The site on this DUF2288 domain-containing protein from Pseudomonadota posed a problem of mixed chemistry: exposed methionine and aromatic side chains lay among charges of both signs, so a binder had to cover a greasy surface while accommodating its polar neighbours.

Target sequence: MTNNNKLQPREPEDIRSRLLKERGPIDYLEVQKFFAKGVILVVDAQLDLVDVAEKVHADDTACIEEWINDKLVIRAHDEHAKKWLDNNSRFEAVTMMPWVLVQEINQDNDEKTQ

Starting antibody Fv: VH: QVQLVQSGAEVKKPGASVKVSCKASGYISTYALIHWVRQAPGQRLEWMGWIELGSDDTRYSQKFQDRVTITRDTSTTTAYMELSSLRSEDTAVYYCALYGLSPDYNTIVIWGQGTMVTVSS VL: DIVMTQSPDSLAVSLGERATINCKSSQSLLYANLGIPFLAWYQQKPGQPPNLLIYWADERASGVPDRFSGSGSGTDFTLTISSLQAEDVAVYYCHQDVTRRWTFGGGTKVEIK

Structure prediction before any mutation:
């Protein structure tokens, strides 16, 4: 018996589980690159970043349009980029191609209270 | 340097099935899709469906959904397209195409070399 | 399904002249009103797979000469080859990816006059 039979994933991983594992911090230089391509979506703190990414994956454009109309999901623009540079902003991010969905981490005080 | 390498040409009789493989080599991000597209001689490109790597989620064209099955090998980055109940109009070149992100987050589309499937009596 | 209609079916153009190919979609290709049209142009030479030229209607893919340009918005799109070269003889396809259910135009064969 050879060792070339690698352990198989026990089951296919659903999209939400993968998004939760792949959500993570992104630095400003990465944000600049994606901003230049026009693919950054800023997600309001009242929404769950992974919930939004899941809707993008499902092609639920009606839901996404509702969030856009309510200003809860906004395509990043020049004033965002200027503020982010000035503040050395940090982000949680998840990628749902071609989009990079971000929520700014501005909870340093909240981390201390937790 | 992702490459897609497809299995060799096939000749089939009407009513048979064909299973074409598409092996990806190199780095592939999560959420990559393997699309299947065919092109009959002198005809437009027709999308058949895709499989999402890792989740095995699939989506099929309405035209083909009753006859096509797209799968992958869970131990490798190899996708398969099986088309059943073949007819002469299924004679075409079958392509796989990777839609995904490179390691430096650029959107990439990479096509396999194509697999000629000939269906003749 | 989103129907993609190309015109003309074939086009003969002298070397160095402009070639113009049109594509119309049956629905808007703007993803969720976010201003990016998910329209691509592919070049295909005999015996080869398609080769991406333009994505998002007007962004050139890496390595594509700047004589290729795309324009348009919503439902009406144009591929322009500003000065046709011999190596540009091919079939050109428009393509949409708004819902990840791909559809292609009928193709435009470009030949040297």
């Amino acid at each position: 018996m050879t060792n070339n039979n690698k352990l198989q994933p026990r089951e296919p991983e659903d999209i939400r589980s993968r998004l939760l594992k792949e959500r993570g911090p992104i630095d400003y230089l990465e944000v600049q690159k994606f901003f230049a391509k026009g693919v950054i979506l800023v997600v309001d703190a009242q929404l769950d970043l992974v919930d939004v990414a899941e809707k993008v994956h499902a092609d639920d454009t009606a839901c996404i349009e509702e969030w856009i109309n309510d200003k809860l999901v906004i395509r990043a623009h020049d004033e965002h980029a200027k503020k982010w540079l000035d503040n050395n902003s940090r982000f949680e991010a998840v990628t749902m191609m071609p989009w990079v969905l971000v929520q700014e981490i501005n909870q340093d005080n909240d981390e201390k209270t937790q | 340097q992702v490459q897609l390498v497809q299995s060799g040409a096939e000749v089939k009789k009407p009513g048979a099935s064909v299973k074409v493989s598409c092996k990806a080599s190199g780095y592939i991000s999560t959420y990559a899709l393997i699309h299947w597209v065919r092109q009959a001689p002198g005809q437009r490109l027709e999308w058949m469906g895709w499989i999402e790597l890792g989740s095995d989620d699939t989506r099929y064209s309405q035209k083909f959904q009753d006859r096509v099955t797209i799968t992958r090998d869970t131990s490798t980055t190899t996708a398969y397209m099986e088309l059943s109940s073949l007819r002469s109009e299924d004679t075409a070149v079958y392509y796989c195409a990777l839609y995904g992100l490179s390691p430096d987050y650029n959107t990439i589309v990479i096509w396999g070399q194509g697999t000629m499937v000939t269906v003749s009596s | 399904d989103i129907v993609m209609t190309q015109s003309p079916d074939s086009l003969a153009v002298s070397l160095g002249e402009r070639a113009t190919i049109n594509c119309k979609s049956s629905q808007s290709l703007l993803y969720a009103n976010l201003g990016i049209p998910f329209l691509a142009w592919y070049q295909q030479k005999p015996g080869q797979p398609p080769n991406l030229l333009i994505y998002w209607a007007d962004e050139r893919a890496s390595g594509v000469p700047d004589r290729f340009s795309g324009s348009g918005s919503g439902t009406d799109f144009t591929l322009t080859i500003s000065s046709l070269q011999a190596e540009d003889v091919a079939v050109y396809y428009c393509h949409q990816d708004v819902t990840r259910r791909w559809t292609f135009g009928g193709g435009t064969k470009v030949e040297i006059k």

All structures and outcomes here were computed predictions, untested by experiment. Numbering is sequential along each chain; binder residues are marked VH or VL, and unmarked residues belong to the target.

## Step 1: VH D56Y/D57Q and VL R100S

In the starting design, the first parent, VH D56 lay against P12, VH D57 grazed H57, and VL R100 hydrogen-bonded to the H57 backbone and paired with D59. Predicted affinity after these mutations stood far below the parent's. No reliable pose emerged, and with three charges removed together, none could be singled out.

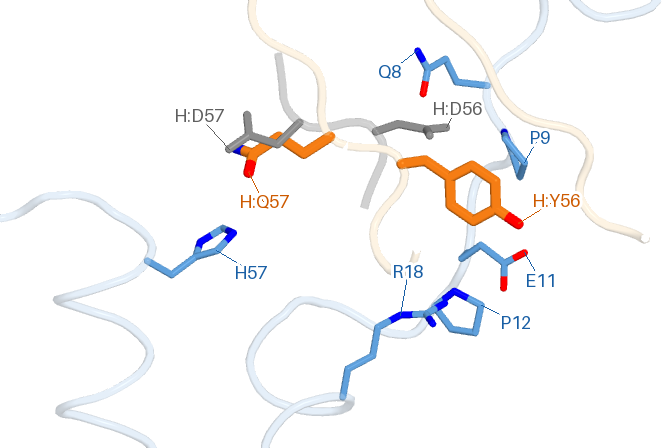
VH D56Y/D57Q near P12, R18 and H57, with old side chains gray, new ones orange and target residues blue. Dashes in these pictures mark polar contacts in a single prediction; only those that persist from model to model count as bonds in the text.

## Step 2: VH Y105F and VL Y31A/I36W

VH Y105 had rested on K33 and F34, VL Y31 on W99, and VL I36 on R75 and W99. For modelled binding, the combination was strongly detrimental. The binder could not be placed with confidence; removing one ring beside W99 while adding a larger one may have spoiled the fit.

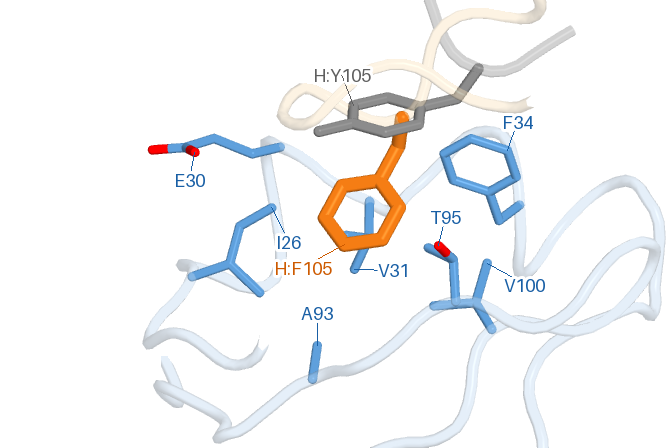
VH Y105F with E30, V31, F34 and V100.

## Step 3: VL I36M

The branched VL isoleucine against R75 and W99 became methionine. With this mutation, the binder was expected to grip more tightly than the parent, and it was carried forward. Methionine kept both partners, perhaps fitting them better through its flexibility. Farther away, VH gained contacts with L7 and R10 and lost a backbone hydrogen bond to R18.

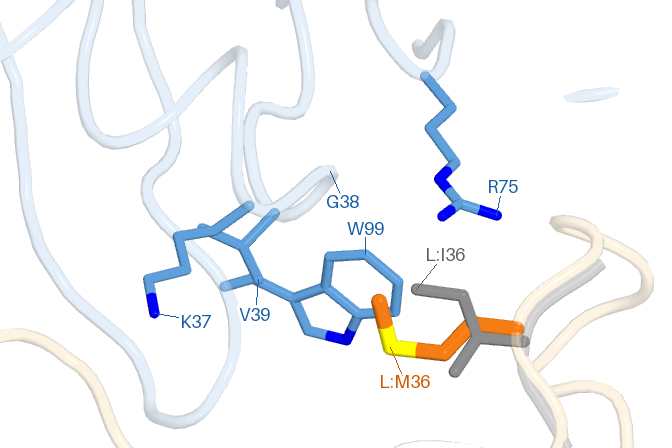
VL I36M with V39, R75 and W99.

## Step 4: VH E52Y

VH E52 formed a salt bridge with R18 and a hydrogen bond with H57. Computed affinity with tyrosine there fell far below the parent's. There was no dependable pose to inspect, but this parent may have relied on those polar links or lacked room for a ring.

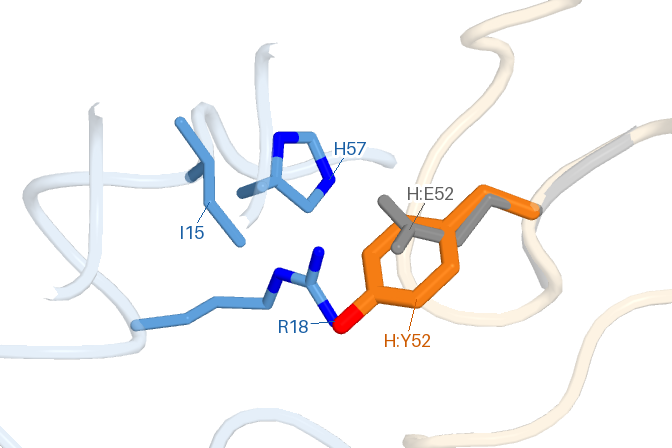
VH E52Y laid onto the parent's pose, with I15, R18 and H57.

## Step 5: VH E52D/Y105D and VL R100K

VH E52 linked R18 and H57, VH Y105 now lay against F34, V39 and P98, and VL R100 bonded to the H57 backbone. The three mutations were predicted to be detrimental to binding. VH D52 kept the R18 bridge but lost H57, VH D105 only brushed K37, and VL K100 bonded to the V56 backbone. The shorter side chains probably gave up more than a new bridge from VH D104 to K33 returned.

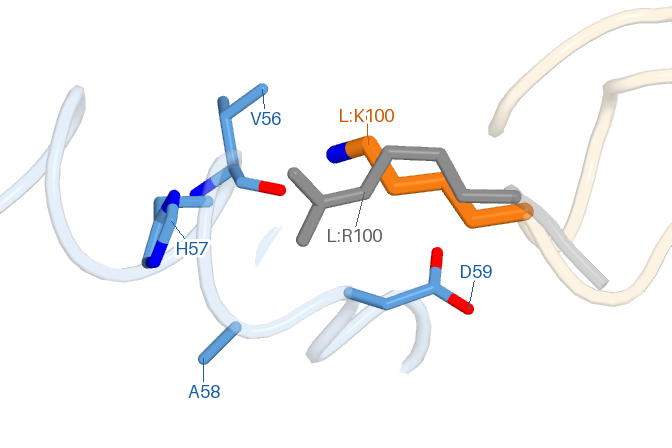
VL R100K with V56, H57 and D59.

## Step 6: VL M36E

Glutamate replaced the VL methionine lying against R75 and W99. The modelled grip became much looser than the parent's. Despite its opposite charge, glutamate scarcely reached R75; it left W99, and neighbouring VL L34 lost its hold on R75 too. This spot apparently rewarded nonpolar packing more than a nearby negative charge.

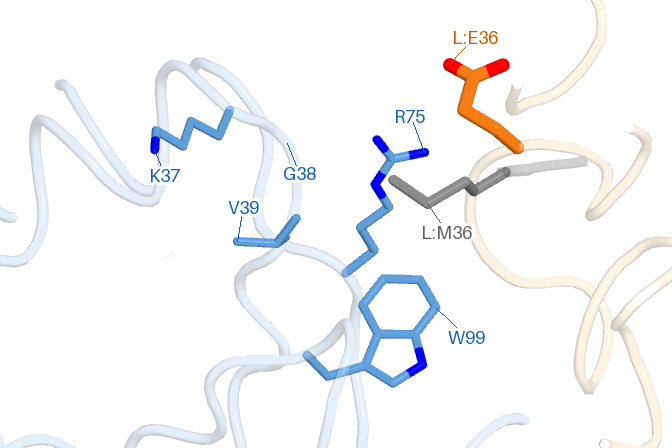
VL M36E with V39, R75 and W99.

## Step 7: VH S55T

VH S55 sat at the edge of P12, E13 and R18. Predicted affinity with threonine stood about level with that of the parent, which was retained. The larger side chain met I15, but VH contacts with L7 and R10 disappeared, possibly cancelling the gain.

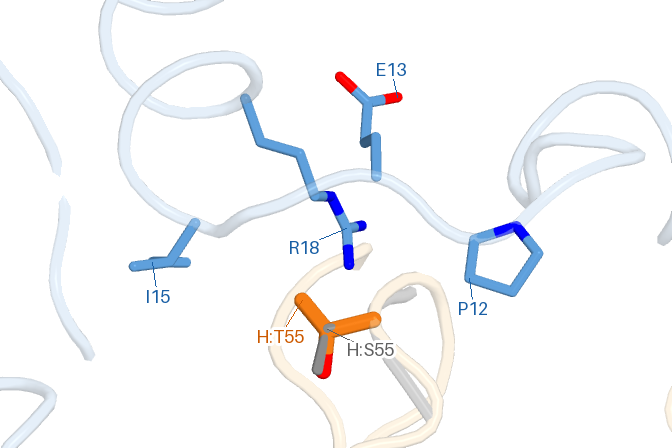
VH S55T with P12, E13, I15 and R18.

## Step 8: VL L34V/G35R/R100V

VL L34 nestled among L41, I68, R75 and W99, VL G35 skimmed R75, and VL R100 bonded to the H57 backbone. For predicted binding, these mutations were severely detrimental. No convincing pose remained. Shortening the leucine, placing an arginine near R75 and losing the hydrogen bond were all plausible causes.

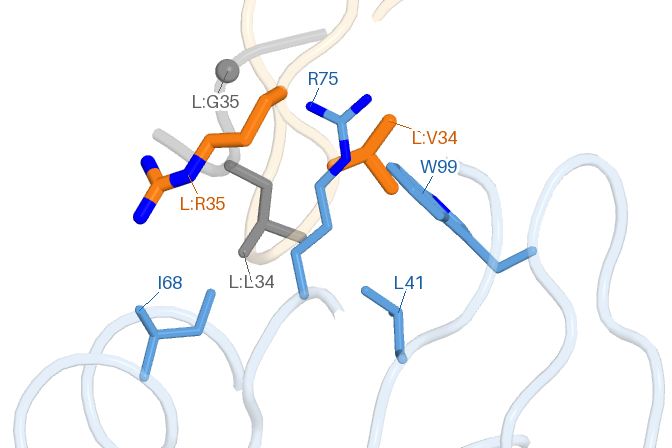
VL L34V/G35R laid onto the parent's pose, with L41, I68, R75 and W99.

## Step 9: VH G100D/Y105N and VL M36E

VH G100 grazed M97, VH Y105 covered F34, V39 and P98, and VL M36 leaned on R75 and W99. Once mutated, the binder was expected to hold far more loosely than the parent. Its pose shifted, leaving VH N105 without a steady partner, VH D100 only brushing M97 and VL E36 hardly touching R75. The glutamate, already costly alone, probably explained at least part of the loss.

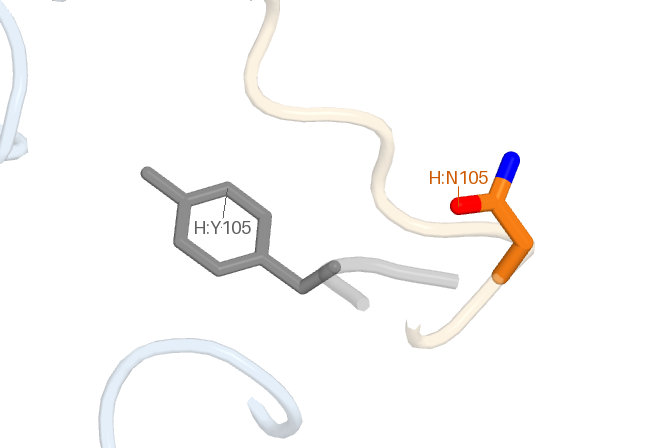
VH Y105N, with the old binder laid onto the new pose and no target residue near enough to draw.

## Step 10: VH N106D and VL A32G/M36T

VH N106 hydrogen-bonded to K37, VL A32 lightly touched I64, E65 and I68, and VL M36 met R75 and W99. Computed affinity after the mutations stood below the parent's. VH D106 gained a salt bridge with K37 and VL T36 a hydrogen bond to R75, while VL G32 stayed peripheral. These polar gains may not have repaid the lost packing on W99 and lost VH contacts with L7 and R10.

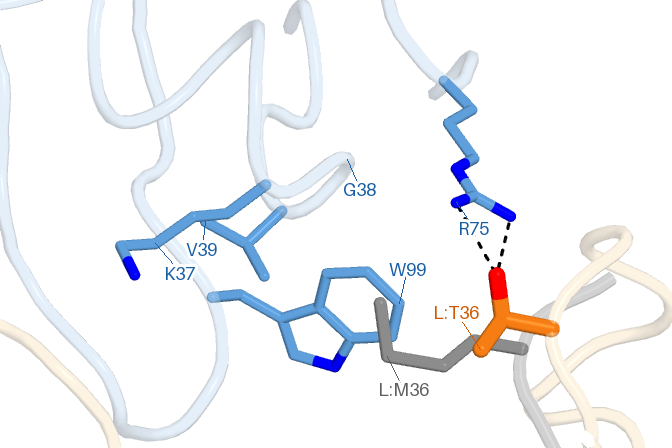
VL M36T with K37, R75 and W99.

## Step 11: VH L33Y/S55G/G100Y

VH L33 had no consistent target contact, VH S55 skimmed P12, E13 and R18, and VH G100 grazed M97. For modelled binding, the set was beneficial, and it became the parent. VH Y33 now lay against M97, while the other two positions remained marginal. VH Y31 also reached M97 and the T95 backbone, and VH D104 paired with K33, although VH E52 lost its bond to H57. Better coverage of M97 was a likely contributor, but no mutation was tested alone.

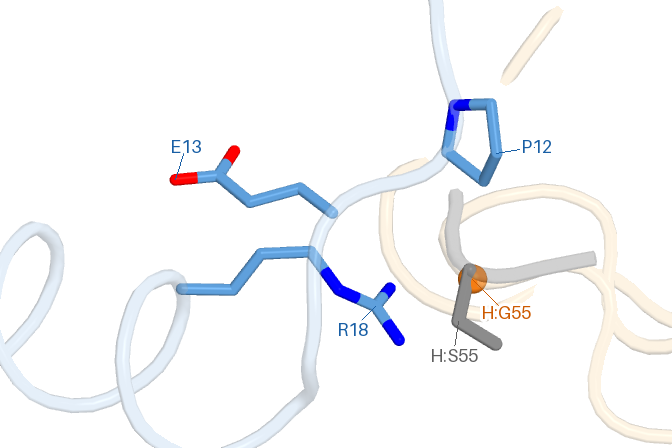
VH S55G with P12, E13 and R18.

## Step 12: VH E52Y

In this parent, VH E52 held just its salt bridge with R18. With tyrosine substituted, the predicted grip was much looser than the parent's. The ring settled against I15 and H57, but the bridge was gone and VH Y31 lost T95, M96 and M97. The new packing apparently could not cover those losses.

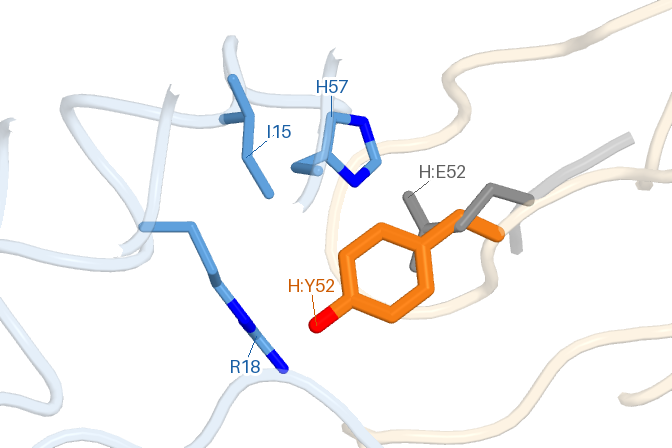
VH E52Y with I15, R18 and H57.

## Step 13: VH Y31R/Y99N and VL V98F

VH Y31 contacted E22, T95, M96 and M97, VH Y99 rested on M97, and VL V98 grazed D59. Expected affinity after these mutations lay below the parent's. VH R31 paired with E22 but came close to the like-charged R18, VH N99 largely let go of M97, and VL F98 met T61. Repulsion and reduced cover over M97 may have outweighed the additions.

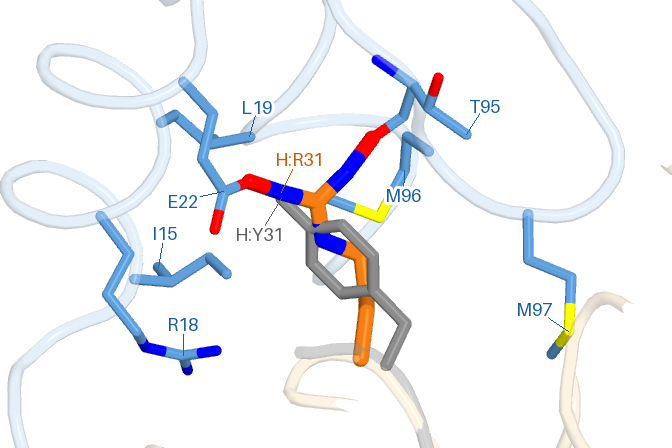
VH Y31R with R18, E22, T95, M96 and M97.

## Step 14: VH E52Y/Y105D and VL R100K

VH E52 paired with R18, VH Y105 lay against F34, V39, P98 and V100, and VL R100 by now only grazed M97. The combination was predicted to benefit binding, and it was kept. In a shifted pose, VH Y52 met I15, H57 and M96, and VH Y33 gained H57 and M96. VH D105 made a backbone hydrogen bond to K37, while VL K100 bonded to the V56 and H57 backbones and formed a salt bridge with D59. Each mutation had appeared in a losing variant, so their value probably depended on this combination and its altered pose.

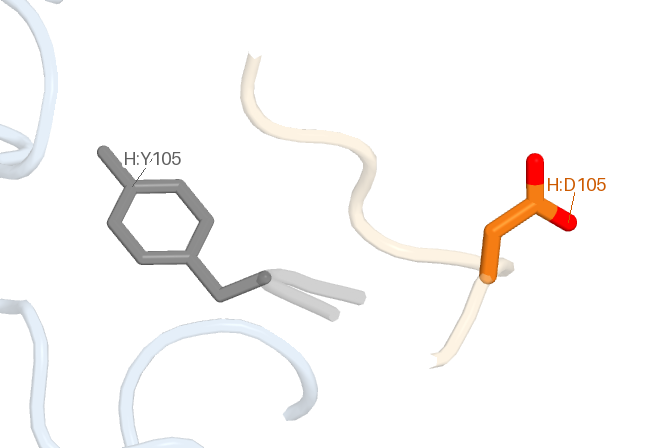
VH Y105D, with the old binder laid onto the new pose and no target residue near enough to draw.

## What the target favored

The best design came from step 14 and carried VH L33Y/E52Y/S55G/G100Y/Y105D with VL I36M/R100K. It had a confidently modelled interface and was predicted to bind far better than the start.

Final sequence: VH: QVQLVQSGAEVKKPGASVKVSCKASGYISTYAYIHWVRQAPGQRLEWMGWIYLGGDDTRYSQKFQDRVTITRDTSTTTAYMELSSLRSEDTAVYYCALYYLSPDDNTIVIWGQGTMVTVSS VL: DIVMTQSPDSLAVSLGERATINCKSSQSLLYANLGMPFLAWYQQKPGQPPNLLIYWADERASGVPDRFSGSGSGTDFTLTISSLQAEDVAVYYCHQDVTKRWTFGGGTKVEIK

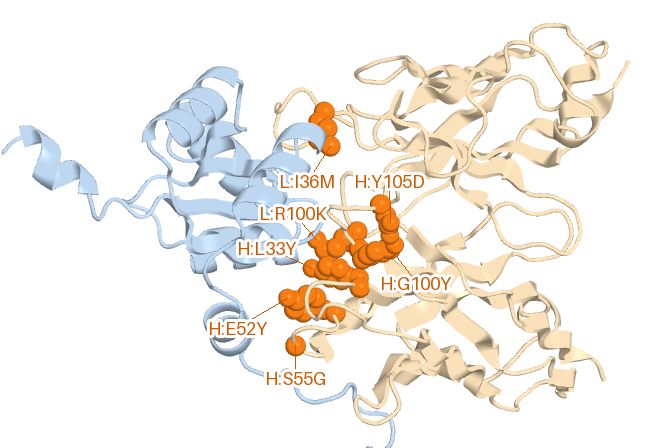
The final complex, with the target pale blue, the binder pale orange and side chains that differ from the start as orange spheres.

The predictions favored aromatic cover over H57, M96 and M97, shared among VH Y33, Y52 and Y99, and nonpolar packing around W99 from VL Y31, L34, M36 and F38. Methionine at VL 36 was the only gain isolated by a single mutation. Around this core, they favored matched polar partners: VL K100 for D59 and the nearby backbone, VH D104 for K33, and VH N106 for K37.

They disfavored glutamate at VL 36 and, on the weaker evidence of combined mutations, smaller side chains beside W99 or M97 and arginine at VH 31 near R18. An added salt bridge did not ensure improvement. At VH 52, glutamate was preferred whenever tyrosine was introduced alone; the ring was favored only alongside VH D105 and VL K100, in the shifted pose.